Tuning a minibinder against a CheW-like protein

The target is a CheW-like domain-containing protein from Pseudomonadota, and the sequence used here may be a single domain of it. The binding site is a largely hydrophobic surface assembled from loops, strands and a little helix near the C-terminus.

Target sequence: MPAPALERIHALELPLHGATLLVPSANVAEVVNVGDFTPVPLAPGWLLGVTPWRTLAVPVVSFEALMGGTVTTPTPSSKVVILYPLPGRRDWEFYGLLTHAEPHPQTVDSALALAATSAELPDTPYVAAGLKLGGRLLVIPDLEALKKAFYP

Starting minibinder, 70 residues long: ESLLERVIERVRETLGDEAVEFFMKFDLSIIKLLVRVFIMLGLENEEEFIRFFVEQKREVWEENKDRFRQ

Backbone model:
């Protein structure tokens, strides 16, 4: 019999201040050093700006600020994690998330991960779920909430 | 007239044809994305956006115009 409840998901841990975000590796196009951000006039503070990437430009977002926290400014340890477009969009709009440190690969074995309770999660629509893995809390972004924030 | 067309025309009116040539050659992908993000976020104050956009580009043009003219 196959063991369908035991799955392994290859993910990347994105270090944020006050949280660690977990995204599937398949959604990550590249991790790059922080370049210059061109501000978008009149945009909310969670949109840090736009930056060149390959032959494109991409918007860069502070997930902490999106959740209502302090806008994080880049430091020398910061990275930008470039993600593929959110599902269901016709136009290919890559976007970046600012992290305060190097993202780390994380394989998540579904049999070893424990679901976080709602009391353990940040009180925000931008977190869909949480996992406890080895005593650490990893939060999973709510992609539908992100779509609504990016495309209101 | 699209917002992209409006920002380009405002750059022409304010900074001249040569500045437009410079930006179309070297900065177009950034300009397109700035406009797209403004629209994508549903922001409505287009004239204020154009004013800040042009001031942002004035600084870039002043830093680069001598080199471009060579």
């Amino acid at each position: 019999m196959p063991a369908p409840a035991l799955e392994r998901i290859h993910a990347l841990e994105l270090p944020l201040h006050g949280a660690t975000l977990l995204v599937p590796s398949a959604n990550v196009a590249e991790v790059v050093n922080v370049g210059d951000f061109t501000p978008v006039p009149l945009a909310p503070g969670w949109l840090l700006g736009v930056t060149p990437w390959r032959t494109l430009a991409v918007p860069v977002v502070s997930f902490e600020a999106l959740m209502g926290g302090t806008v994080t400014t880049p430091t020398p340890s910061s990275k930008v994690v470039i993600l593929y477009p959110l599902p269901g969009r016709r136009d290919w709009e890559f976007y970046g998330l600012l992290t305060h440190a190097e993202p780390h690969p994380q394989t998540v074995d579904s049999a070893l991960a424990l679901a976080a309770t709602s009391a353990e999660l940040p009180d925000t629509p931008y977190v869909a779920a949480g996992l406890k893995l080895g005593g650490r809390l990893l939060v999973i972004p709510d992609l539908e909430a992100l779509k609504k924030a990016f495309y209101p | 007239e699209s917002l992209l067309e409006r920002v380009i025309e405002r750059v022409r009116e304010t900074l001249g044809d040569e500045a437009v040539e410079f930006f179309m050659k070297f900065d177009l992908s950034i300009i397109k994305l700035l406009v797209r993000v403004f629209i994508m976020l549903g922001l409505e104050n287009e004239e204020e956006f154009i004013r800040f956009f042009v001031e942002q580009k004035r600084e870039v043009w002043e830093e680069n115009k001598d080199r471009f003219r060579q």

The binder meets this site mainly through its second and third helices. Each candidate makes one mutation in the parent sequence, meaning the best design so far, and is compared with it. Every structure and binding outcome here comes from computation, and none from experiment.

1. R36L puts leucine in place of the binder's Arg36, a helix 2 residue that lies against the target's Glu93 and forms a salt bridge with it. Predicted target engagement is greatly reduced relative to the parent sequence, which stays in place. The variant cannot be positioned on the target with confidence. Leucine has no charge to offer Glu93, so the missing salt bridge is a likely cause.

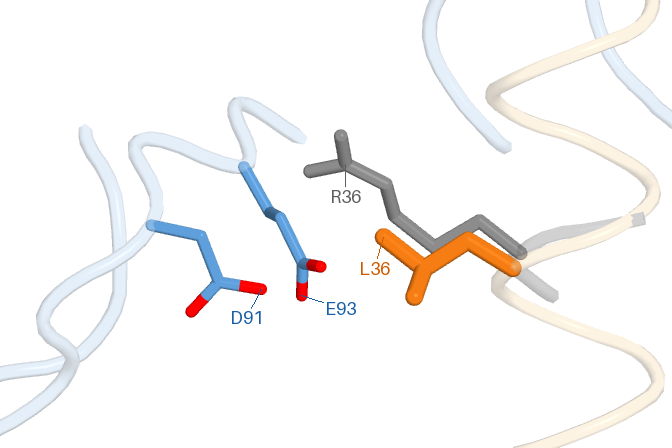
R36L laid onto the parent's pose, with the old side chain in gray, the new one in orange and the target's Asp91 and Glu93 in blue. Each close-up shows one of several predicted models, with close polar atoms joined by dashes; only those that persist from model to model count as bonds in the text.

2. F53V shrinks the binder's Phe53, on helix 3, whose ring only grazes the target's Pro41. The mutation yields a binder predicted to grip the target far more firmly, and it becomes the parent sequence. Val53 sits snugly against Pro41, and the binder's Leu43 gains contact with the target's Ala43. A compact hydrophobic side chain probably lets the binder settle against this target loop more easily than a bulky ring does.

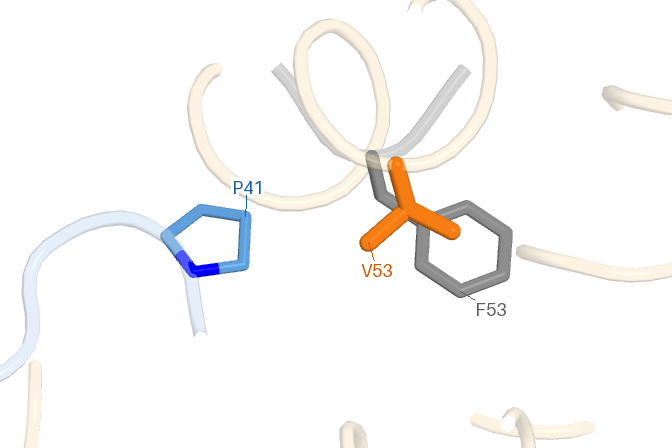
F53V beside the target's Pro41.

3. L33F enlarges the binder's Leu33, which reaches from helix 2 to the target's Val50, Ala57, Val58 and Glu93. In comparison to the parent sequence, this candidate shows a large loss of predicted affinity and is dropped. No reliable binding arrangement emerges. Phenylalanine is still hydrophobic, so the trouble is probably a rigid ring with too little room.

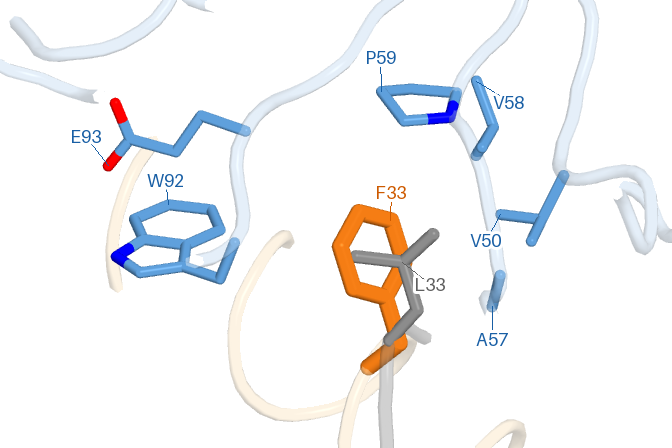
L33F among the target's Val50, Ala57, Val58, Pro59, Trp92 and Glu93.

4. I30R swaps in arginine for the binder's Ile30, on helix 2, which nestles among the target's Thr38, Val50, Thr51, Pro52 and Ala57. Set against the parent sequence, the variant is predicted to be a much weaker binder, and it is not kept. Its placement on the target is uncertain. A long, charged side chain is presumably costly to bury in a patch with no opposite charge to meet it.

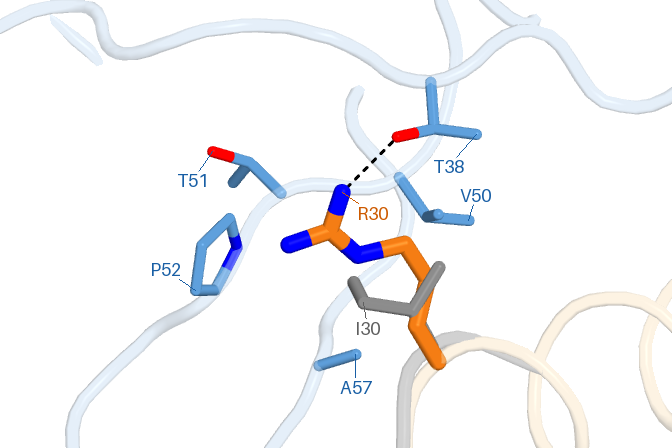
I30R with the target's Thr38, Val50, Thr51, Pro52 and Ala57.

5. R36Q changes the binder's Arg36 to glutamine. In the current parent, the arginine forms salt bridges with the target's Asp91 and Glu93 and a hydrogen bond to the Asp91 backbone. With this mutation made, the parent sequence is expected to remain by far the better binder. Gln36 merely brushes Glu93, and the binder's Leu33 loses its contact with that residue. Since glutamine and leucine both fare poorly, the position seems to need arginine's charge and reach.

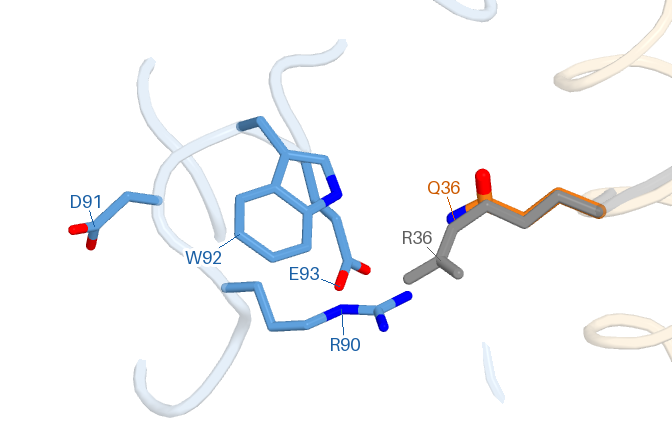
R36Q near the target's Arg90, Asp91, Trp92 and Glu93.

6. L34H introduces histidine at the binder's Leu34, a helix 2 residue resting on the target's Thr38, Val40 and Val50. In models of the complex, the variant binds much less favorably than the parent sequence and is set aside. It finds no dependable pose. Histidine's ring nitrogens need hydrogen-bond partners, which probably makes it a poor match for the valine side chains.

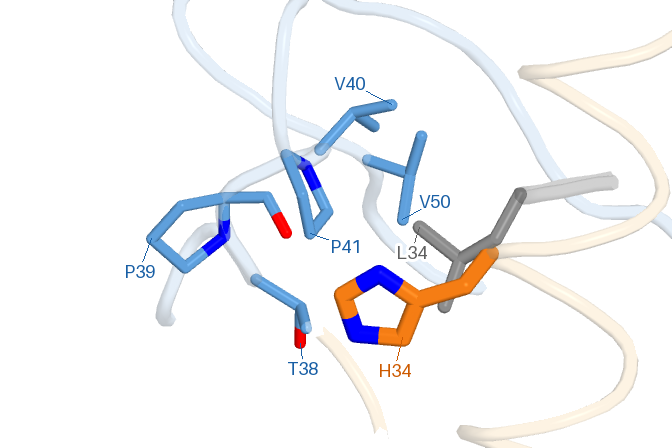
L34H with the target's Thr38, Pro39, Val40, Pro41 and Val50.

7. L33I exchanges the binder's Leu33, in contact with the target's Val50, Ala57, Val58 and Glu93, for its isomer. Computed engagement of the target is reduced, so the parent sequence stands. Ile33 keeps most of those neighbors but trades Val58 for Pro59. That swap does not obviously explain the loss, though isoleucine branches closer to the backbone and may fit awkwardly in a tight space.

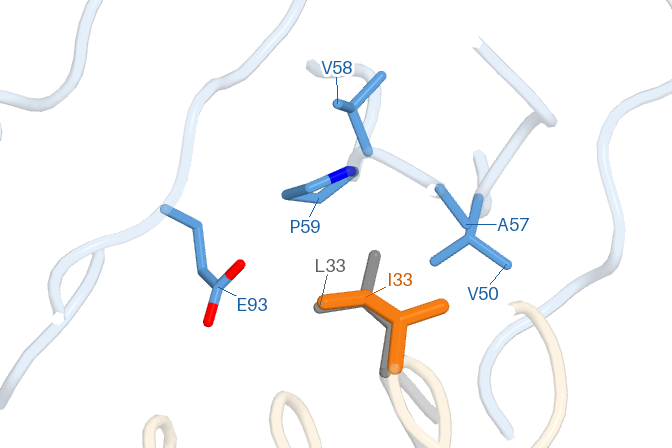
L33I facing the target's Val50, Ala57, Val58, Pro59 and Glu93.

8. E44I replaces the binder's Glu44, a loop residue that just skims the target's Leu42. The resulting binder is predicted to hold the target far less firmly than the parent sequence, and it goes no further. Ile44 makes no lasting target contact. Elsewhere, the binder's Leu33 parts from the target's Glu93, its Leu41 from the target's Trp46, and its Arg36 loses the salt bridge to Asp91. Such scattered losses suggest that altering the loop shifts how helix 2 sits.

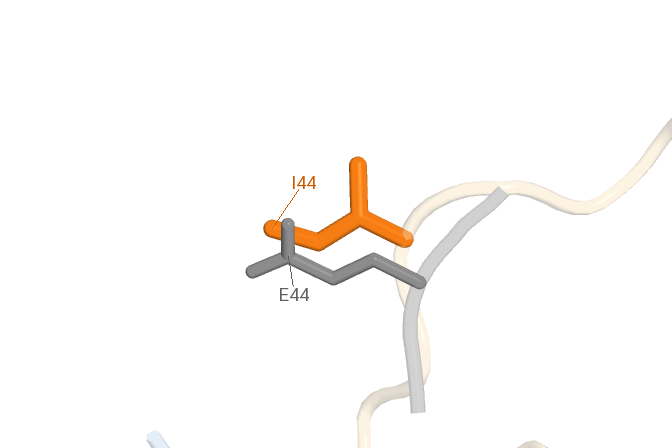
E44I with the parent laid onto the new pose and no target residue close enough to draw.

9. V53R places arginine at the binder's Val53, which leans on the target's Pro41. Compared with the parent sequence, the candidate shows a steep fall in predicted affinity, so valine stays. The complex cannot be modelled with confidence. Together with the phenylalanine result, this suggests that the space beside Pro41 suits a small, nonpolar side chain.

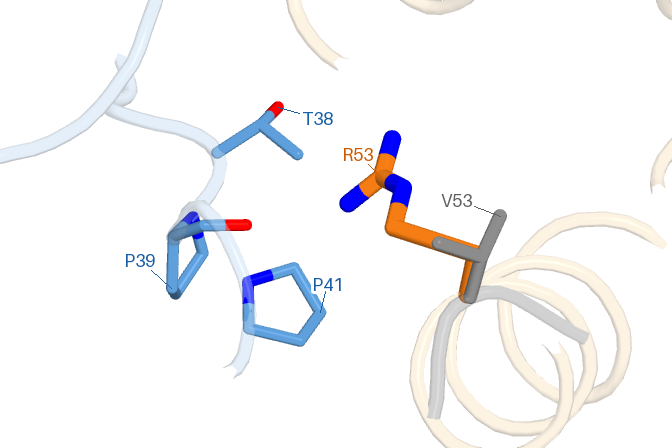
V53R laid onto the parent's pose, with the target's Thr38, Pro39 and Pro41.

10. K57R keeps the positive charge of the binder's Lys57, a helix 3 residue in marginal contact with the target's Thr38. Set against the parent sequence, the variant is a far weaker binder in the prediction and is discarded. Arg57 touches Thr38 just as lightly, while the binder's Ile30 loses contact with the target's Thr51. These modest changes do not explain so large a drop.

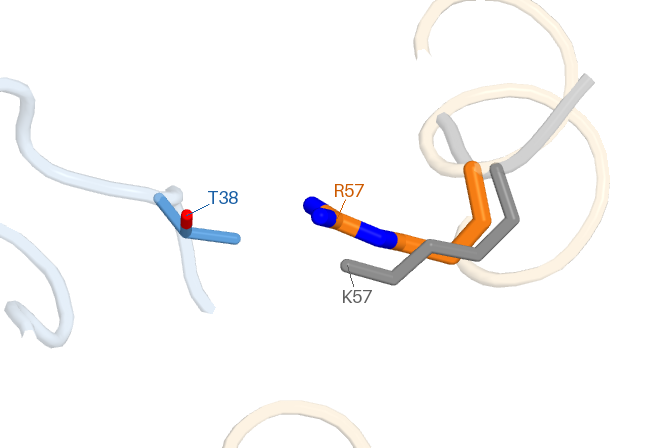
K57R next to the target's Thr38.

11. E1M changes the binder's first residue, Glu1, which has no consistent contact with the target. With methionine there, the parent sequence is expected to be roughly matched as a binder, and the mutation is not carried forward. Met1 also stays clear of the target, which probably explains why exchanging a charged side chain for a nonpolar one matters so little.

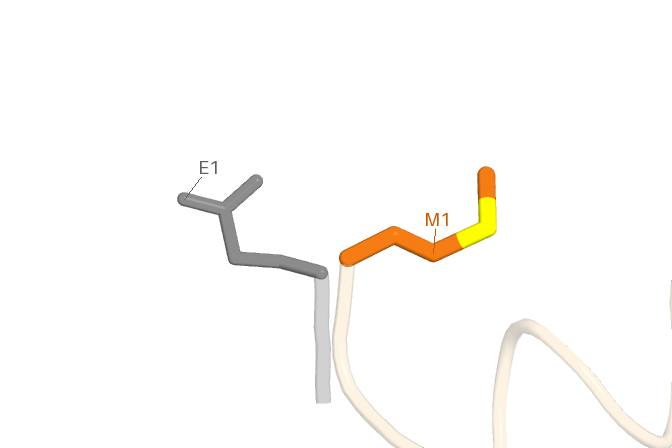
E1M, with no target residue near enough to be shown.

12. F38V trims the binder's Phe38, on helix 2, which makes only glancing contact with the target's Pro41 and Leu42. The modelled variant binds far less favorably, leaving the parent sequence unchanged. No trustworthy pose results. The ring's faint target contacts hardly account for this, so it may instead support the binder's own fold.

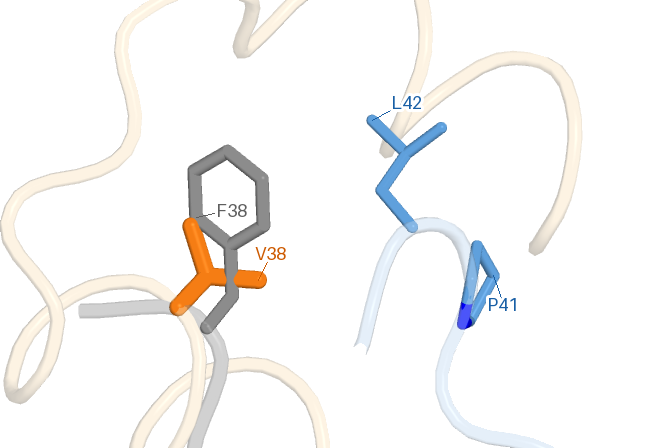
F38V laid onto the parent's pose, near the target's Pro41 and Leu42.

13. F49W puts a larger aromatic ring at the binder's Phe49, which presses on the target's Pro41 from helix 3. Predicted engagement is comparable to that of the parent sequence, which is retained. Trp49 keeps the Pro41 contact, hydrogen-bonds to that residue's backbone and reaches the target's Leu42, but the binder's Glu48 no longer rests on Leu42. The gains and the loss may cancel.

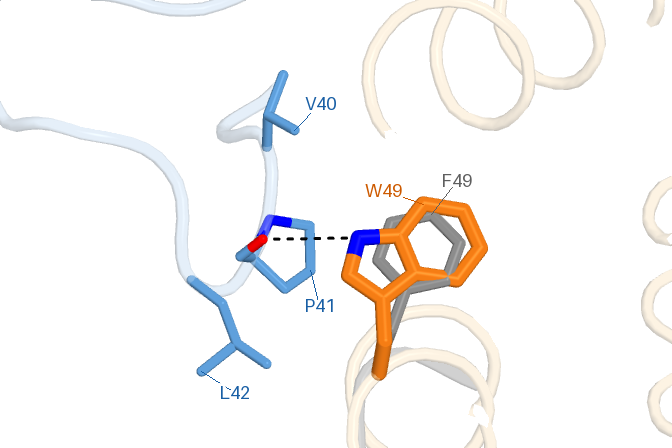
F49W alongside the target's Val40, Pro41 and Leu42.

14. I30N substitutes asparagine for the binder's Ile30, surrounded by the target's Thr38, Val50, Thr51, Pro52 and Ala57. This yields a binder with a much looser predicted grip than the parent sequence, and it is passed over. Where it would dock is unclear. Asparagine is close to isoleucine in size, so the result points to lost hydrophobic packing, a problem arginine would share.

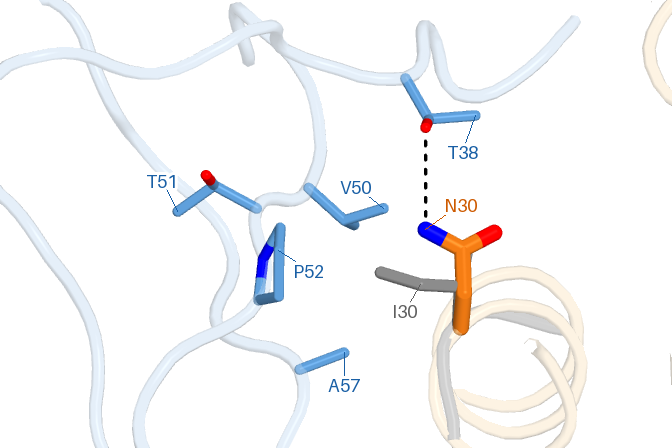
I30N amid the target's Thr38, Val50, Thr51, Pro52 and Ala57.

15. L33G removes the side chain of the binder's Leu33, which touches the target's Val50, Ala57, Val58 and Glu93. In comparison to the parent sequence, the candidate shows a gain in predicted affinity and becomes the new parent. Gly33 scarcely meets Val50 and Ala57, but the binder's Val37 now reaches the target's Leu47 and Pro59, and its Met40 reaches the target's Phe150. In exchange, the binder's Ile30 gives up the target's Thr51, and Arg36 loses its bonds to the target's Asp91. Although glycine usually destabilizes a helix, removing bulk here may let the rest of helix 2 seat better. Crowding would also fit the phenylalanine and isoleucine results.

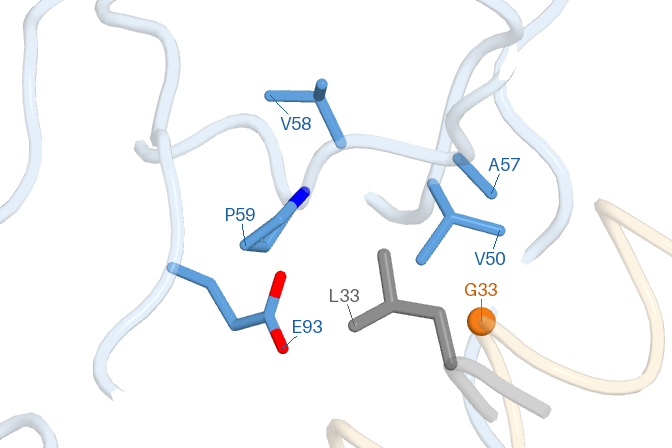
L33G opposite the target's Val50, Ala57, Val58, Pro59 and Glu93.

16. I30S puts serine at the binder's Ile30, which now rests on the target's Thr38, Val50 and Pro52. Set against the parent sequence, the variant is predicted to be a weaker binder and is not adopted. Ser30 only brushes the target's Thr38 and Ala57, while the binder's Arg36 gains contact with the target's Trp92 and loses its salt bridge to Glu93. Like arginine and asparagine, serine seems unable to replace isoleucine's nonpolar surface.

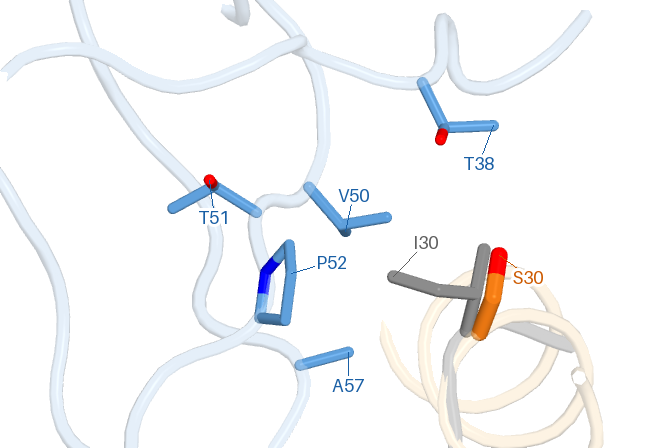
I30S with the target's Thr38, Val50, Thr51, Pro52 and Ala57.

The best design of the series is candidate 15, carrying F53V and L33G. It is predicted to bind far better than the starting sequence, and its interface is modelled with confidence.

Final sequence: ESLLERVIERVRETLGDEAVEFFMKFDLSIIKGLVRVFIMLGLENEEEFIRFVVEQKREVWEENKDRFRQ

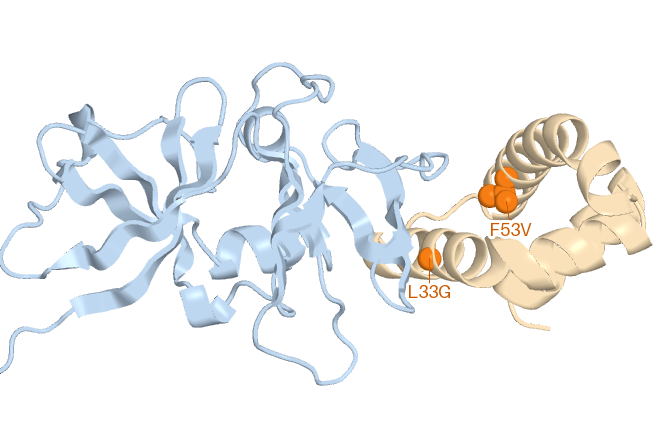
The whole final complex, with the target in pale blue, the binder in pale orange and the changes from the start, L33G and F53V, marked by orange spheres.

For this target, the predictions favor a hydrophobic face on helix 2 with a positive charge at its edge. The binder's Ile30 and Leu34 cover the patch around the target's Thr38 and Val50, and every polar or charged replacement tried there lowers predicted binding. The binder's Arg36 pairs with the target's Glu93, a role that neither leucine nor glutamine fills. Further along, the binder's Val37, Met40 and Leu41 spread over the target's Val40, Trp46, Leu47, Pro59, Phe150 and Tyr151, although no candidate tests those positions.

The target loop around Pro41 and Leu42 is the other main anchor, met by the binder's Leu43, Glu48, Phe49, Phe52 and Val53, while its Gln56 hydrogen-bonds to the backbone of the target's Pro39. Here the models favor a compact, nonpolar side chain at binder position 53 and accept either phenylalanine or tryptophan at 49.

The predictions argue against bulk at binder positions 33 and 53, where the smallest residues tried, glycine and valine respectively, do best. They also favor keeping the binder's Phe38, Glu44 and Lys57. Each has only a light touch on the target, yet the replacement tried at each sharply weakens predicted binding, so sparse contact alone does not make a position safe to change.